Mutating an antibody Fv against a mycobacterial DUF222 domain-containing protein

Target sequence: MEQLLKRVEKGSQVRGSDDDRVLEELKLHRDATPEGDLRSALAWLCNAQSRITSSPTTAHSREVLLAAYEVKRILATAGGTRR

Starting Fv: VH: EVQLQESGPGLVKPSETLSLTCTVSGFSLSGYDVSWVRQPPGKGLEWLGVMYFVDFEQYNSVFKSRLTISKDNSKNQVSLKLSSVTAADTAVYYCARNSRKTNALEYWGQGTLVTVSS VL: DIVLTQSPDSLAVSLGERATINCRASESLYDDGTNYLHWFQQKPGQPPKLLIYRASNRASGIPDRFSGSGSRTDFTLTISSLQAEDVAVYYCHQNLYFPATFGGGTKVEIK

Computed backbone of the complex, before any changes:
């Protein structure tokens, strides 16, 4: 997951990256995640990644970064290491 | 009152690194994006990049190989570094805060002139 | 990159008369109900000041003699009754696509 989120973040900074491959990997993680806050955040990230893939606007780029940040926040909270 | 203030050396030698600091007050960098824009003397405005409040940066691709934007939330500072400068990098450099609602560049610093000269 | 072409490059307008500035984008700036075109005023020795955001909305504290109109690729800034303090360079700006870009500017002077 951490490496995938780094690819998402780098892709949002560089147009023309392999967004389709990243999106498919995100969907796999979403589908493997039980119902809850993490799955909801991954669903948001999948939607944001899909929007930037079809329409690479500044607003869609920012949304990808916000959704990735929320996923990281939840993972850090679940791990009990966020201080 | 929202304020942004650019600071740094006014003179930089060719091939060296231009280094600037934007000091902010009246708002938190953990809640707002900050952009860098420059203006060569007598010319138009050029967008350099943005530091998002979630600690990510986006660059104008023209400058990406030479440009670094960073921030320190605790010092209320956003920094700009531009490496390998030439005379073409002589400009007034501005930092500006993006509106949370509209993303428009709503508040600007006064700007700082950087001259690249031997 | 999106090119913003402003016209005219400069204009001289008598006090109290209408000034009209045009901005044309090389691609549509319309997305999901919004035009991502903004107008800035810059006086000598000062930073740019936001006048109009999202084509037609006046920024806080901007007099109602300033108005924006247009959509997609063609936009207009109008100063309905030019005042002495309106002497400045005016820039259009788009932030729909990276990199964000500015028009070349329009200098407005008193005739």
């Amino acid at each position: 997951m951490e490496q995938l989120l780094k690819r998402v973040e780098k892709g949002s900074q560089v147009r023309g990256s392999d967004d389709d491959r990243v999106l498919e990997e995100l969907k796999l993680h979403r589908d493997a995640t039980p119902e809850g806050d993490l799955r909801s955040a991954l669903a948001w990230l999948c939607n944001a990644q899909s929007r930037i893939t079809s329409s690479p606007t500044t607003a869609h780029s920012r949304e990808v970064l916000l959704a990735a940040y929320e996923v990281k926040r939840i993972l850090a909270t679940a791990g009990g290491t966020r201080r | 009152e929202v304020q942004l203030q650019e600071s740094g050396p006014g003179l930089v030698k060719p091939s060296e690194t231009l280094s600037l600091t934007c000091t902010v007050s009246g708002f938190s960098l953990s809640g707002y994006d900050v952009s860098w824009v420059r203006q060569p003397p007598g010319k138009g405005l050029e967008w350099l990049g943005v530091m998002y409040f979630v600690d990510f940066e986006q660059y104008n691709s023209v400058f990406k190989s030479r440009l670094t934007i960073s921030k320190d939330n605790s010092k209320n500072q956003v920094s700009l570094k531009l490496s390998s400068v030439t005379a073409a990098d002589t400009a007034v450099y501005y930092c500006a805060r993006n509106s949370r609602k509209t993303n428009a560049l709503e508040y600007w610093g006064q700007g700082t002139l950087v001259t690249v000269s031997s | 990159d999106i090119v913003l072409t402003q016209s005219p490059d400069s204009l001289a307008v008598s006090l109290g008369e209408r000034a009209t500035i045009n901005c044309r984008a090389s691609e549509s700036l319309y997305d999901d109900g919004t035009n991502y075109l903004h107008w800035f005023q810059q006086k000598p020795g000062q930073p740019p000041k936001l006048l109009i955001y999202r084509a037609s909305n006046r920024a806080s504290g901007i007099p109602d003699r300033f108005s924006g109109s247009g959509s997609r690729t063609d936009f207009t800034l109008t100063i309905s009754s030019l005042q002495a303090e309106d002497v400045a360079v005016y820039y259009c700006h788009q932030n729909l696509y990276f990199p964000a870009t500015f028009g070349g500017g329009t200098k407005v002077e008193i005739k």

The site combined a target helix carrying T58, R62, L65, L66 and Y69, the loop before it (P56, T57), and E9, Q13 and R15 near the N-terminus. The antibody reached it mainly through CDR-H2 and CDR-L3. Antibody residues are marked HC (heavy chain) or LC (light chain) and numbered sequentially along each chain, while unmarked residues are the target's. All structures and binding effects described here were predicted, not measured.

Each design was made from, and compared with, the parent sequence, meaning the best one found up to that point.

The first design was HC K101→G/LC F98→W. HC K101, in CDR-H3, had no lasting contact with the target, and LC F98, in CDR-L3, rested on T58. The pair was predicted to be tolerated, with no real change, so the parent sequence stayed. HC G101 made no steady contact either, and LC W98 still lay against T58, suggesting that one aromatic ring could stand in for another.

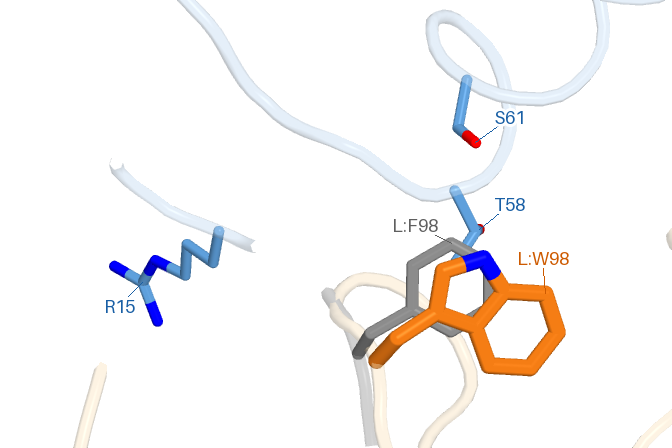
LC F98→W near R15, T58 and S61, with the old side chain gray, the new one orange and target residues blue. Only one of the repeated predictions is pictured each time, with dashes for its possible hydrogen bonds; the discussion ignores those that don't recur across predictions.

HC D33→E/LC F98→Q changed the CDR-H1 aspartate that formed a salt bridge with R62, along with the ring on T58. This was expected to hurt binding and was dropped. The complex could not be modelled reliably. Glutamate keeps the charge but may have overreached R62, and glutamine lacks a flat packing surface.

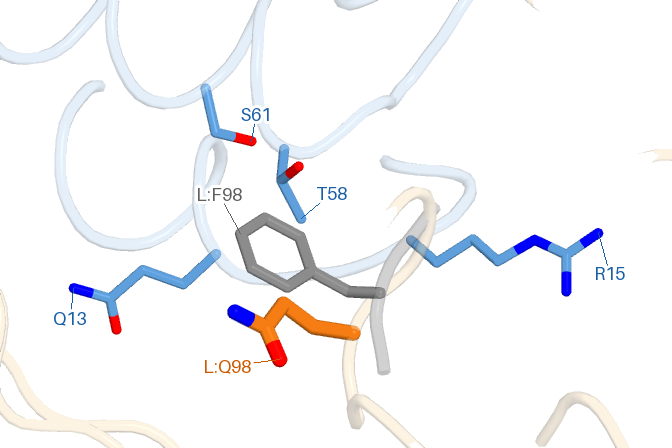
LC F98→Q with Q13, R15, T58 and S61.

LC L96→S/Y97→V altered neighbors in CDR-L3. LC L96 lay against T57 and hydrogen-bonded to T58 through its backbone, while LC Y97 covered R15, P56 and T57. The prediction was that these mutations were damaging, and they were not kept. No dependable binding geometry emerged, but both side chains were smaller, which plausibly left the target's loop poorly covered.

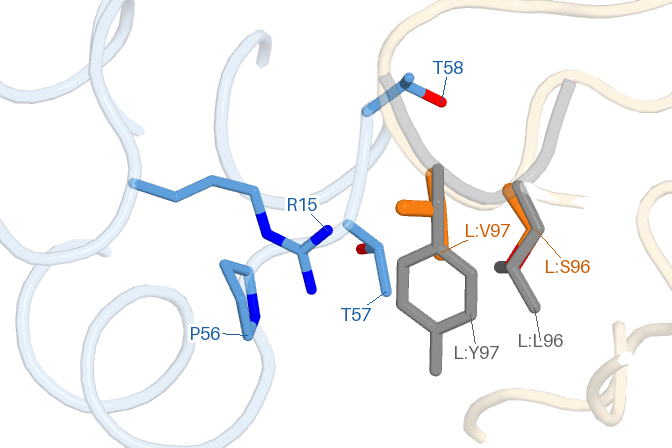
LC L96→S/Y97→V with R15, P56, T57 and T58.

In LC D31→G/F98→R, a CDR-L1 aspartate that only grazed T57 and H60 was replaced together with the ring on T58. The design was predicted to be severely damaging and was discarded. Its placement was uncertain. Removing an acid and adding a base may have suited a site bearing R15 and R62 badly.

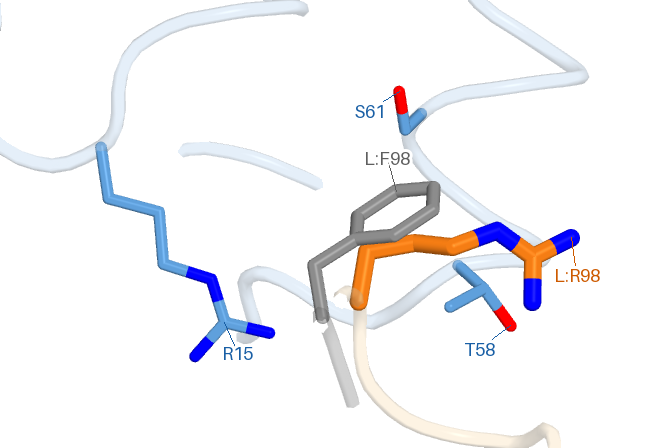
LC F98→R, laid onto the parent's pose, with R15, T58 and S61.

LC L96→P/F98→V involved the leucine whose backbone bonded to T58 and the phenylalanine resting on that same threonine. It was expected to hurt greatly, and the parent sequence remained. New contacts could not be assigned. Proline restricts the backbone and has no amide hydrogen, so it may have distorted the loop, while valine offers less surface than a ring.

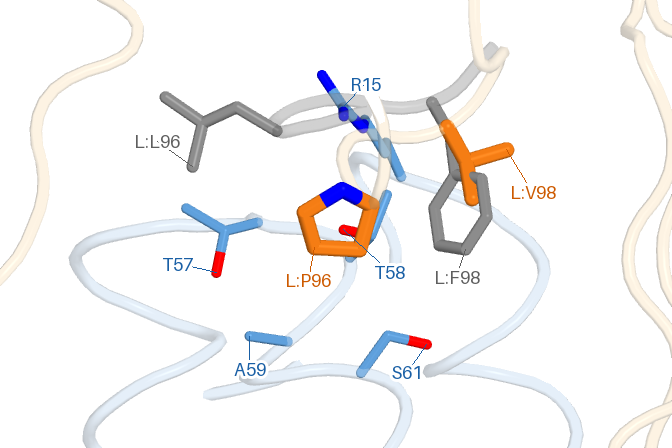
LC L96→P/F98→V, laid onto the parent's pose, with R15, T57, T58, A59 and S61.

LC L96→F/Y97→E revisited the residues lying over T57 and, for the tyrosine, R15 and P56. These mutations were predicted to be damaging and were set aside. The model settled on no trustworthy arrangement. Glutamate might in principle pair with R15, but it probably could not replace the ring's packing, and phenylalanine may have fitted poorly beside T57.

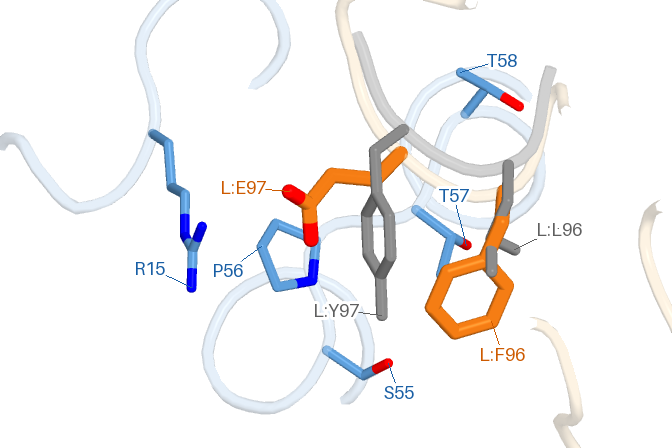
LC L96→F/Y97→E with R15, S55, P56, T57 and T58.

HC Y52→R/F56→Y moved to CDR-H2, where HC Y52 leaned on R62 and L65, and HC F56 on E9 and L65. Predictions marked the pair as highly damaging, so it went no further. The binding mode was unresolved. The new arginine would have put a positive charge beside R62, a likelier problem than the added hydroxyl, though this design alone could not separate them.

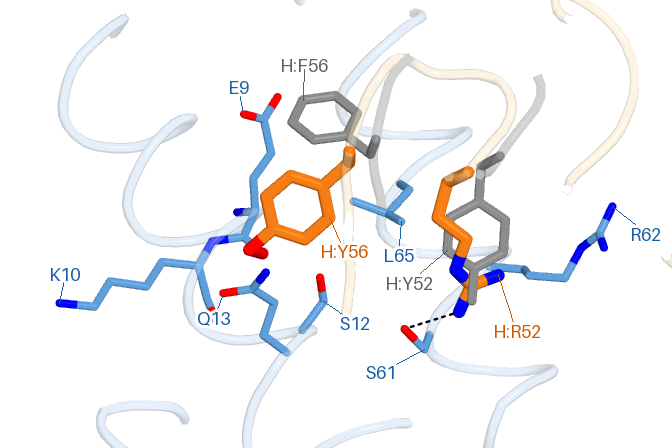
HC Y52→R/F56→Y with E9, K10, S12, Q13, S61, R62 and L65.

HC Q58→D/LC Y97→S changed a CDR-H2 glutamine that lay against Q13 and hydrogen-bonded to its backbone, plus the tyrosine over R15, P56 and T57. Binding was expected to be badly hurt, and neither mutation was retained. There was no reliable complex to inspect. Losing the tyrosine ring was again a plausible cause, and a charge near the Q13 backbone may have added to it.

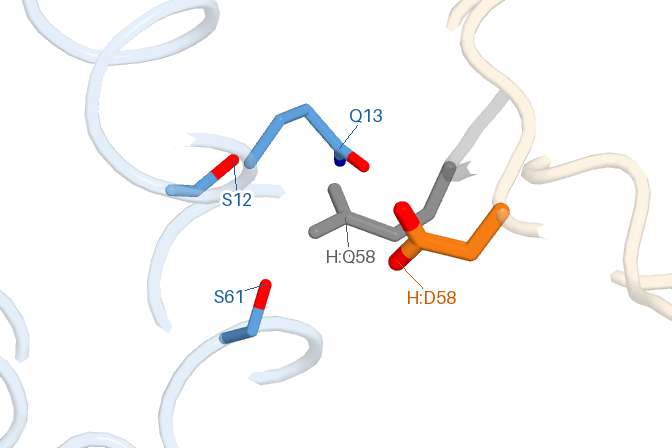
HC Q58→D with S12, Q13 and S61.

HC Y52→Q/LC L96→R replaced the ring on R62 and L65 and the leucine on T57. The combination was predicted to be damaging, leaving the parent sequence in place. Its contacts remained uncertain, but both mutations put flexible polar groups where largely nonpolar surfaces had fitted.

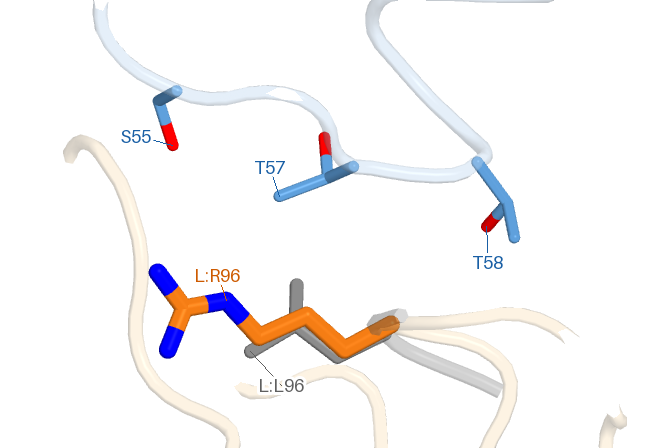
LC L96→R with S55, T57 and T58.

HC Y52→K/LC L96→F took the same positions, facing R62 and L65 on one side and T57 and T58 on the other. It was expected to hurt substantially and was rejected. No convincing docking was found. Like arginine, lysine at HC 52 fared worse than glutamine, consistent with repulsion from R62, although the accompanying mutations differed.

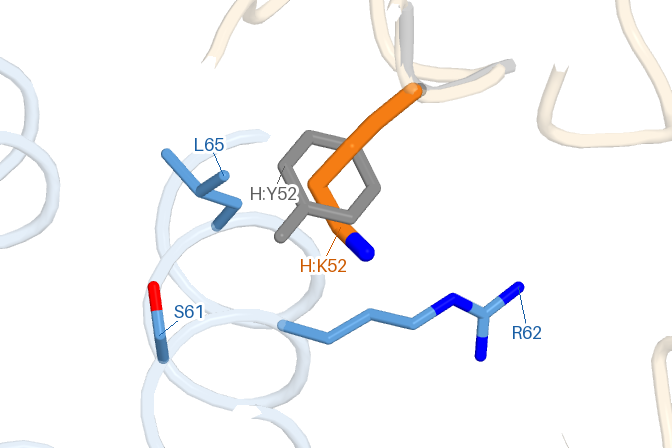
HC Y52→K, laid onto the parent's pose, with S61, R62 and L65.

With HC Y52→I/F56→M, the aromatic residues sharing L65, one also touching R62 and the other E9, became aliphatic. A damaging effect was predicted, and the design was dropped. The interface could not be defined with confidence. Hydrophobicity alone seemed insufficient, perhaps because flat rings fit this surface better.

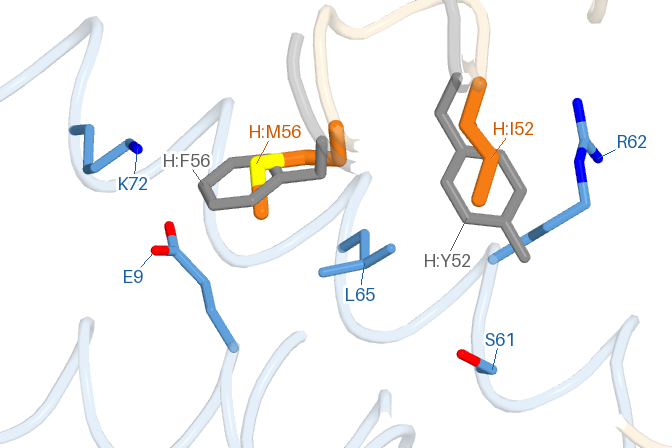
HC Y52→I/F56→M with E9, S61, R62, L65 and K72.

HC E57→W/LC D31→T replaced a CDR-H2 glutamate whose backbone hydrogen-bonded to Q13 and the aspartate that brushed T57 and H60. This was expected to hurt, so the parent sequence stood. The pose was doubtful, and the old contacts offered little explanation, since neither side chain had been closely engaged.

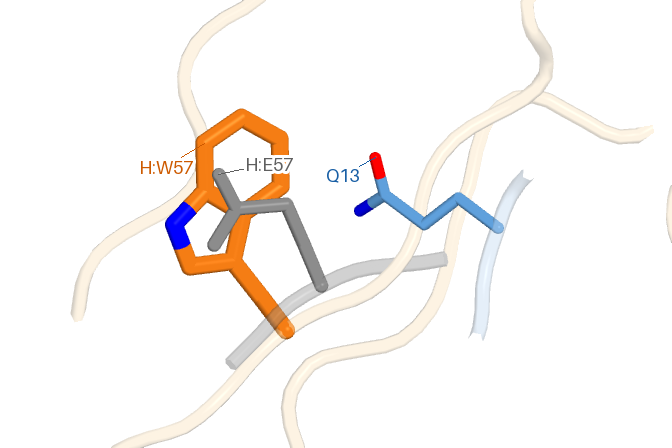
HC E57→W with Q13.

HC F56→Y/Q58→S combined changes to the ring on E9 and L65 and the glutamine bonded to the Q13 backbone. It was predicted to be strongly advantageous and became the parent sequence. HC Y56 hydrogen-bonded to E9 and K72 and packed against E9, L65, A68 and Y69, while HC D55 gained contact with Y69. HC S58 gave up the glutamine's bond and only skimmed Q13 and L65. The smaller serine may have let the loop settle closer to the helix, but neither mutation was tried alone. The tyrosine's presence here did suggest that HC R52 had driven the earlier loss.

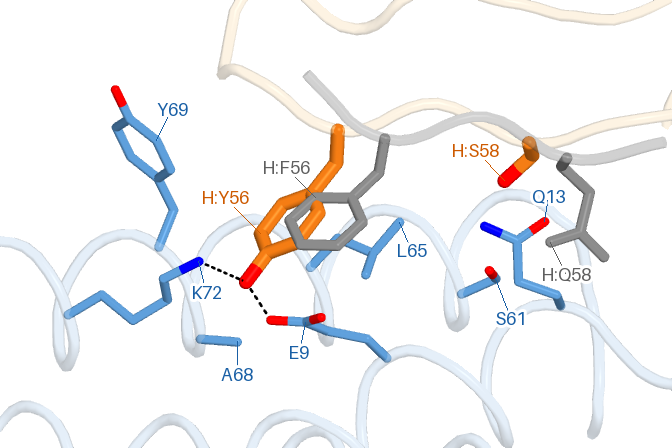
HC F56→Y/Q58→S with E9, Q13, L65, A68, Y69 and K72 among the target residues drawn.

HC E57→H/N103→L changed the glutamate with the backbone bond to Q13 and a CDR-H3 asparagine that had no stable target contact. The pair was expected to help and was carried forward as the parent sequence. HC H57 kept the backbone bond, and HC L103 now lay against R62, plausibly using the arginine's nonpolar stem. Removing an acid from the loop facing E9 might also have contributed. HC Y56 lost its hydrogen bonds to E9 and K72, so its packing may have mattered more than those bonds.

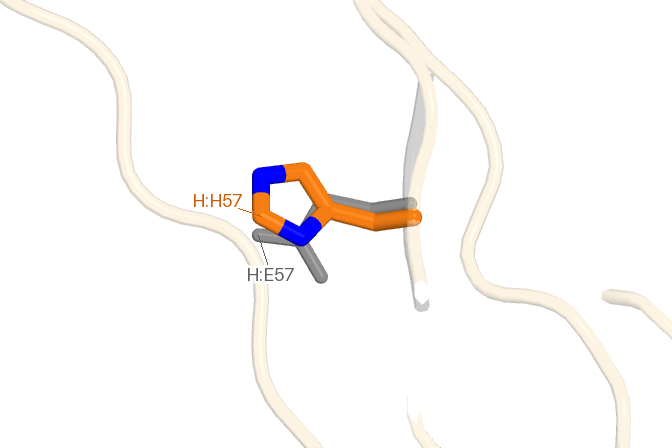
HC E57→H, with no target residue close enough to be drawn.

LC Y97→K/F98→W altered the rings covering R15, P56 and T57, and T58, respectively. The design was predicted to be very damaging and was not adopted. It gave no credible pose. Because tryptophan had been tolerated in an earlier pairing, suspicion fell on the lysine, which removed a ring and brought a positive charge toward R15.

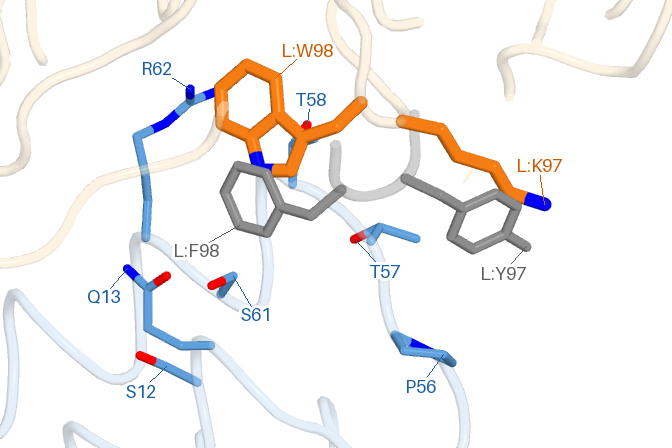
LC Y97→K/F98→W with S12, Q13, P56, T57, T58, S61 and R62.

HC Y56→V/LC F98→W replaced the tyrosine spanning E9, L65, A68 and Y69 and the phenylalanine on T58. It was expected to hurt severely, and the parent sequence was retained. LC W98 still met T58, but HC V56 reached only E9 and L65. HC F53 and HC V54 picked up L65, while HC V54 lost L66, HC D55 lost Y69, and LC E27 lost a salt bridge with R15. Valine was probably too short to hold CDR-H2 in place along the helix.

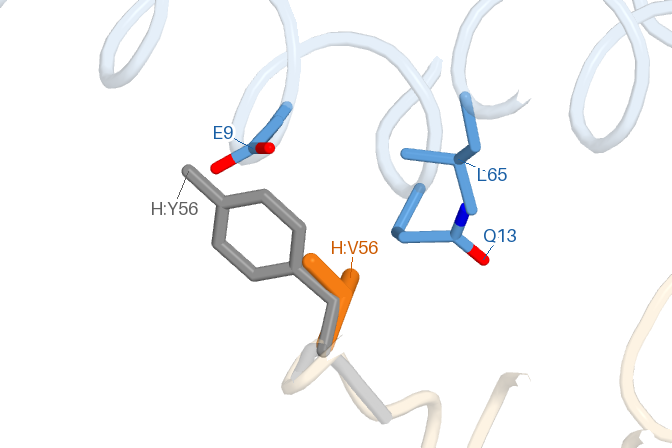
HC Y56→V with E9, Q13 and L65, the parent laid onto the new pose.

The best design overall was HC F56→Y/E57→H/Q58→S/N103→L, with the light chain unchanged. It was predicted to bind far better than the starting Fv, and its modelled interface was moderately confident.

Final Fv: VH: EVQLQESGPGLVKPSETLSLTCTVSGFSLSGYDVSWVRQPPGKGLEWLGVMYFVDYHSYNSVFKSRLTISKDNSKNQVSLKLSSVTAADTAVYYCARNSRKTLALEYWGQGTLVTVSS VL: DIVLTQSPDSLAVSLGERATINCRASESLYDDGTNYLHWFQQKPGQPPKLLIYRASNRASGIPDRFSGSGSRTDFTLTISSLQAEDVAVYYCHQNLYFPATFGGGTKVEIK

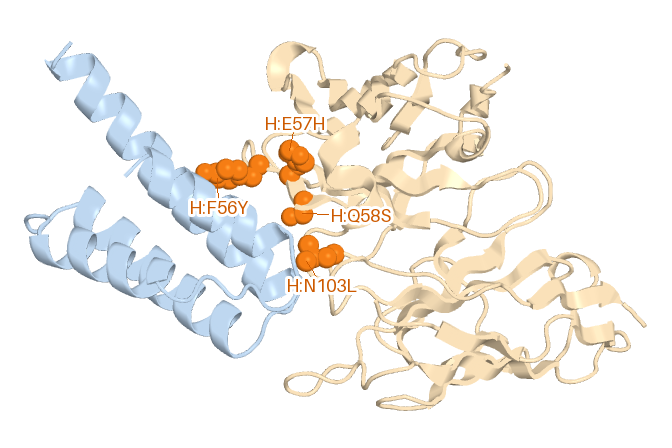
The final complex, with the target pale blue, the antibody pale orange and the mutated side chains as orange spheres.

Against this target, the predictions favored rings and nonpolar side chains along the helix: tyrosine at HC 52 on R62 and L65, HC F53 and HC V54 around L66, and tyrosine at HC 56 reaching from E9 to A68 and Y69. R62 was also met by the salt bridge from HC D33 and by leucine at HC 103. Beside Q13, the favored arrangement was a small serine at HC 58, with backbone hydrogen bonds from HC H57 and HC Y59.

On the light chain, the predictions favored keeping CDR-L3 intact. That meant backbone bonds from LC N95 and LC L96 to T58, the leucine against T57, tyrosine at LC 97 over R15 and P56, and an aromatic ring at LC 98, with LC E27 nearby to pair with R15. They disfavored positive charges near R62 or R15, proline at LC 96, and nonaromatic replacements for the rings at HC 52, HC 56, LC 97 and LC 98. Since mutations always came in pairs, these preferences remain inferences for any single position.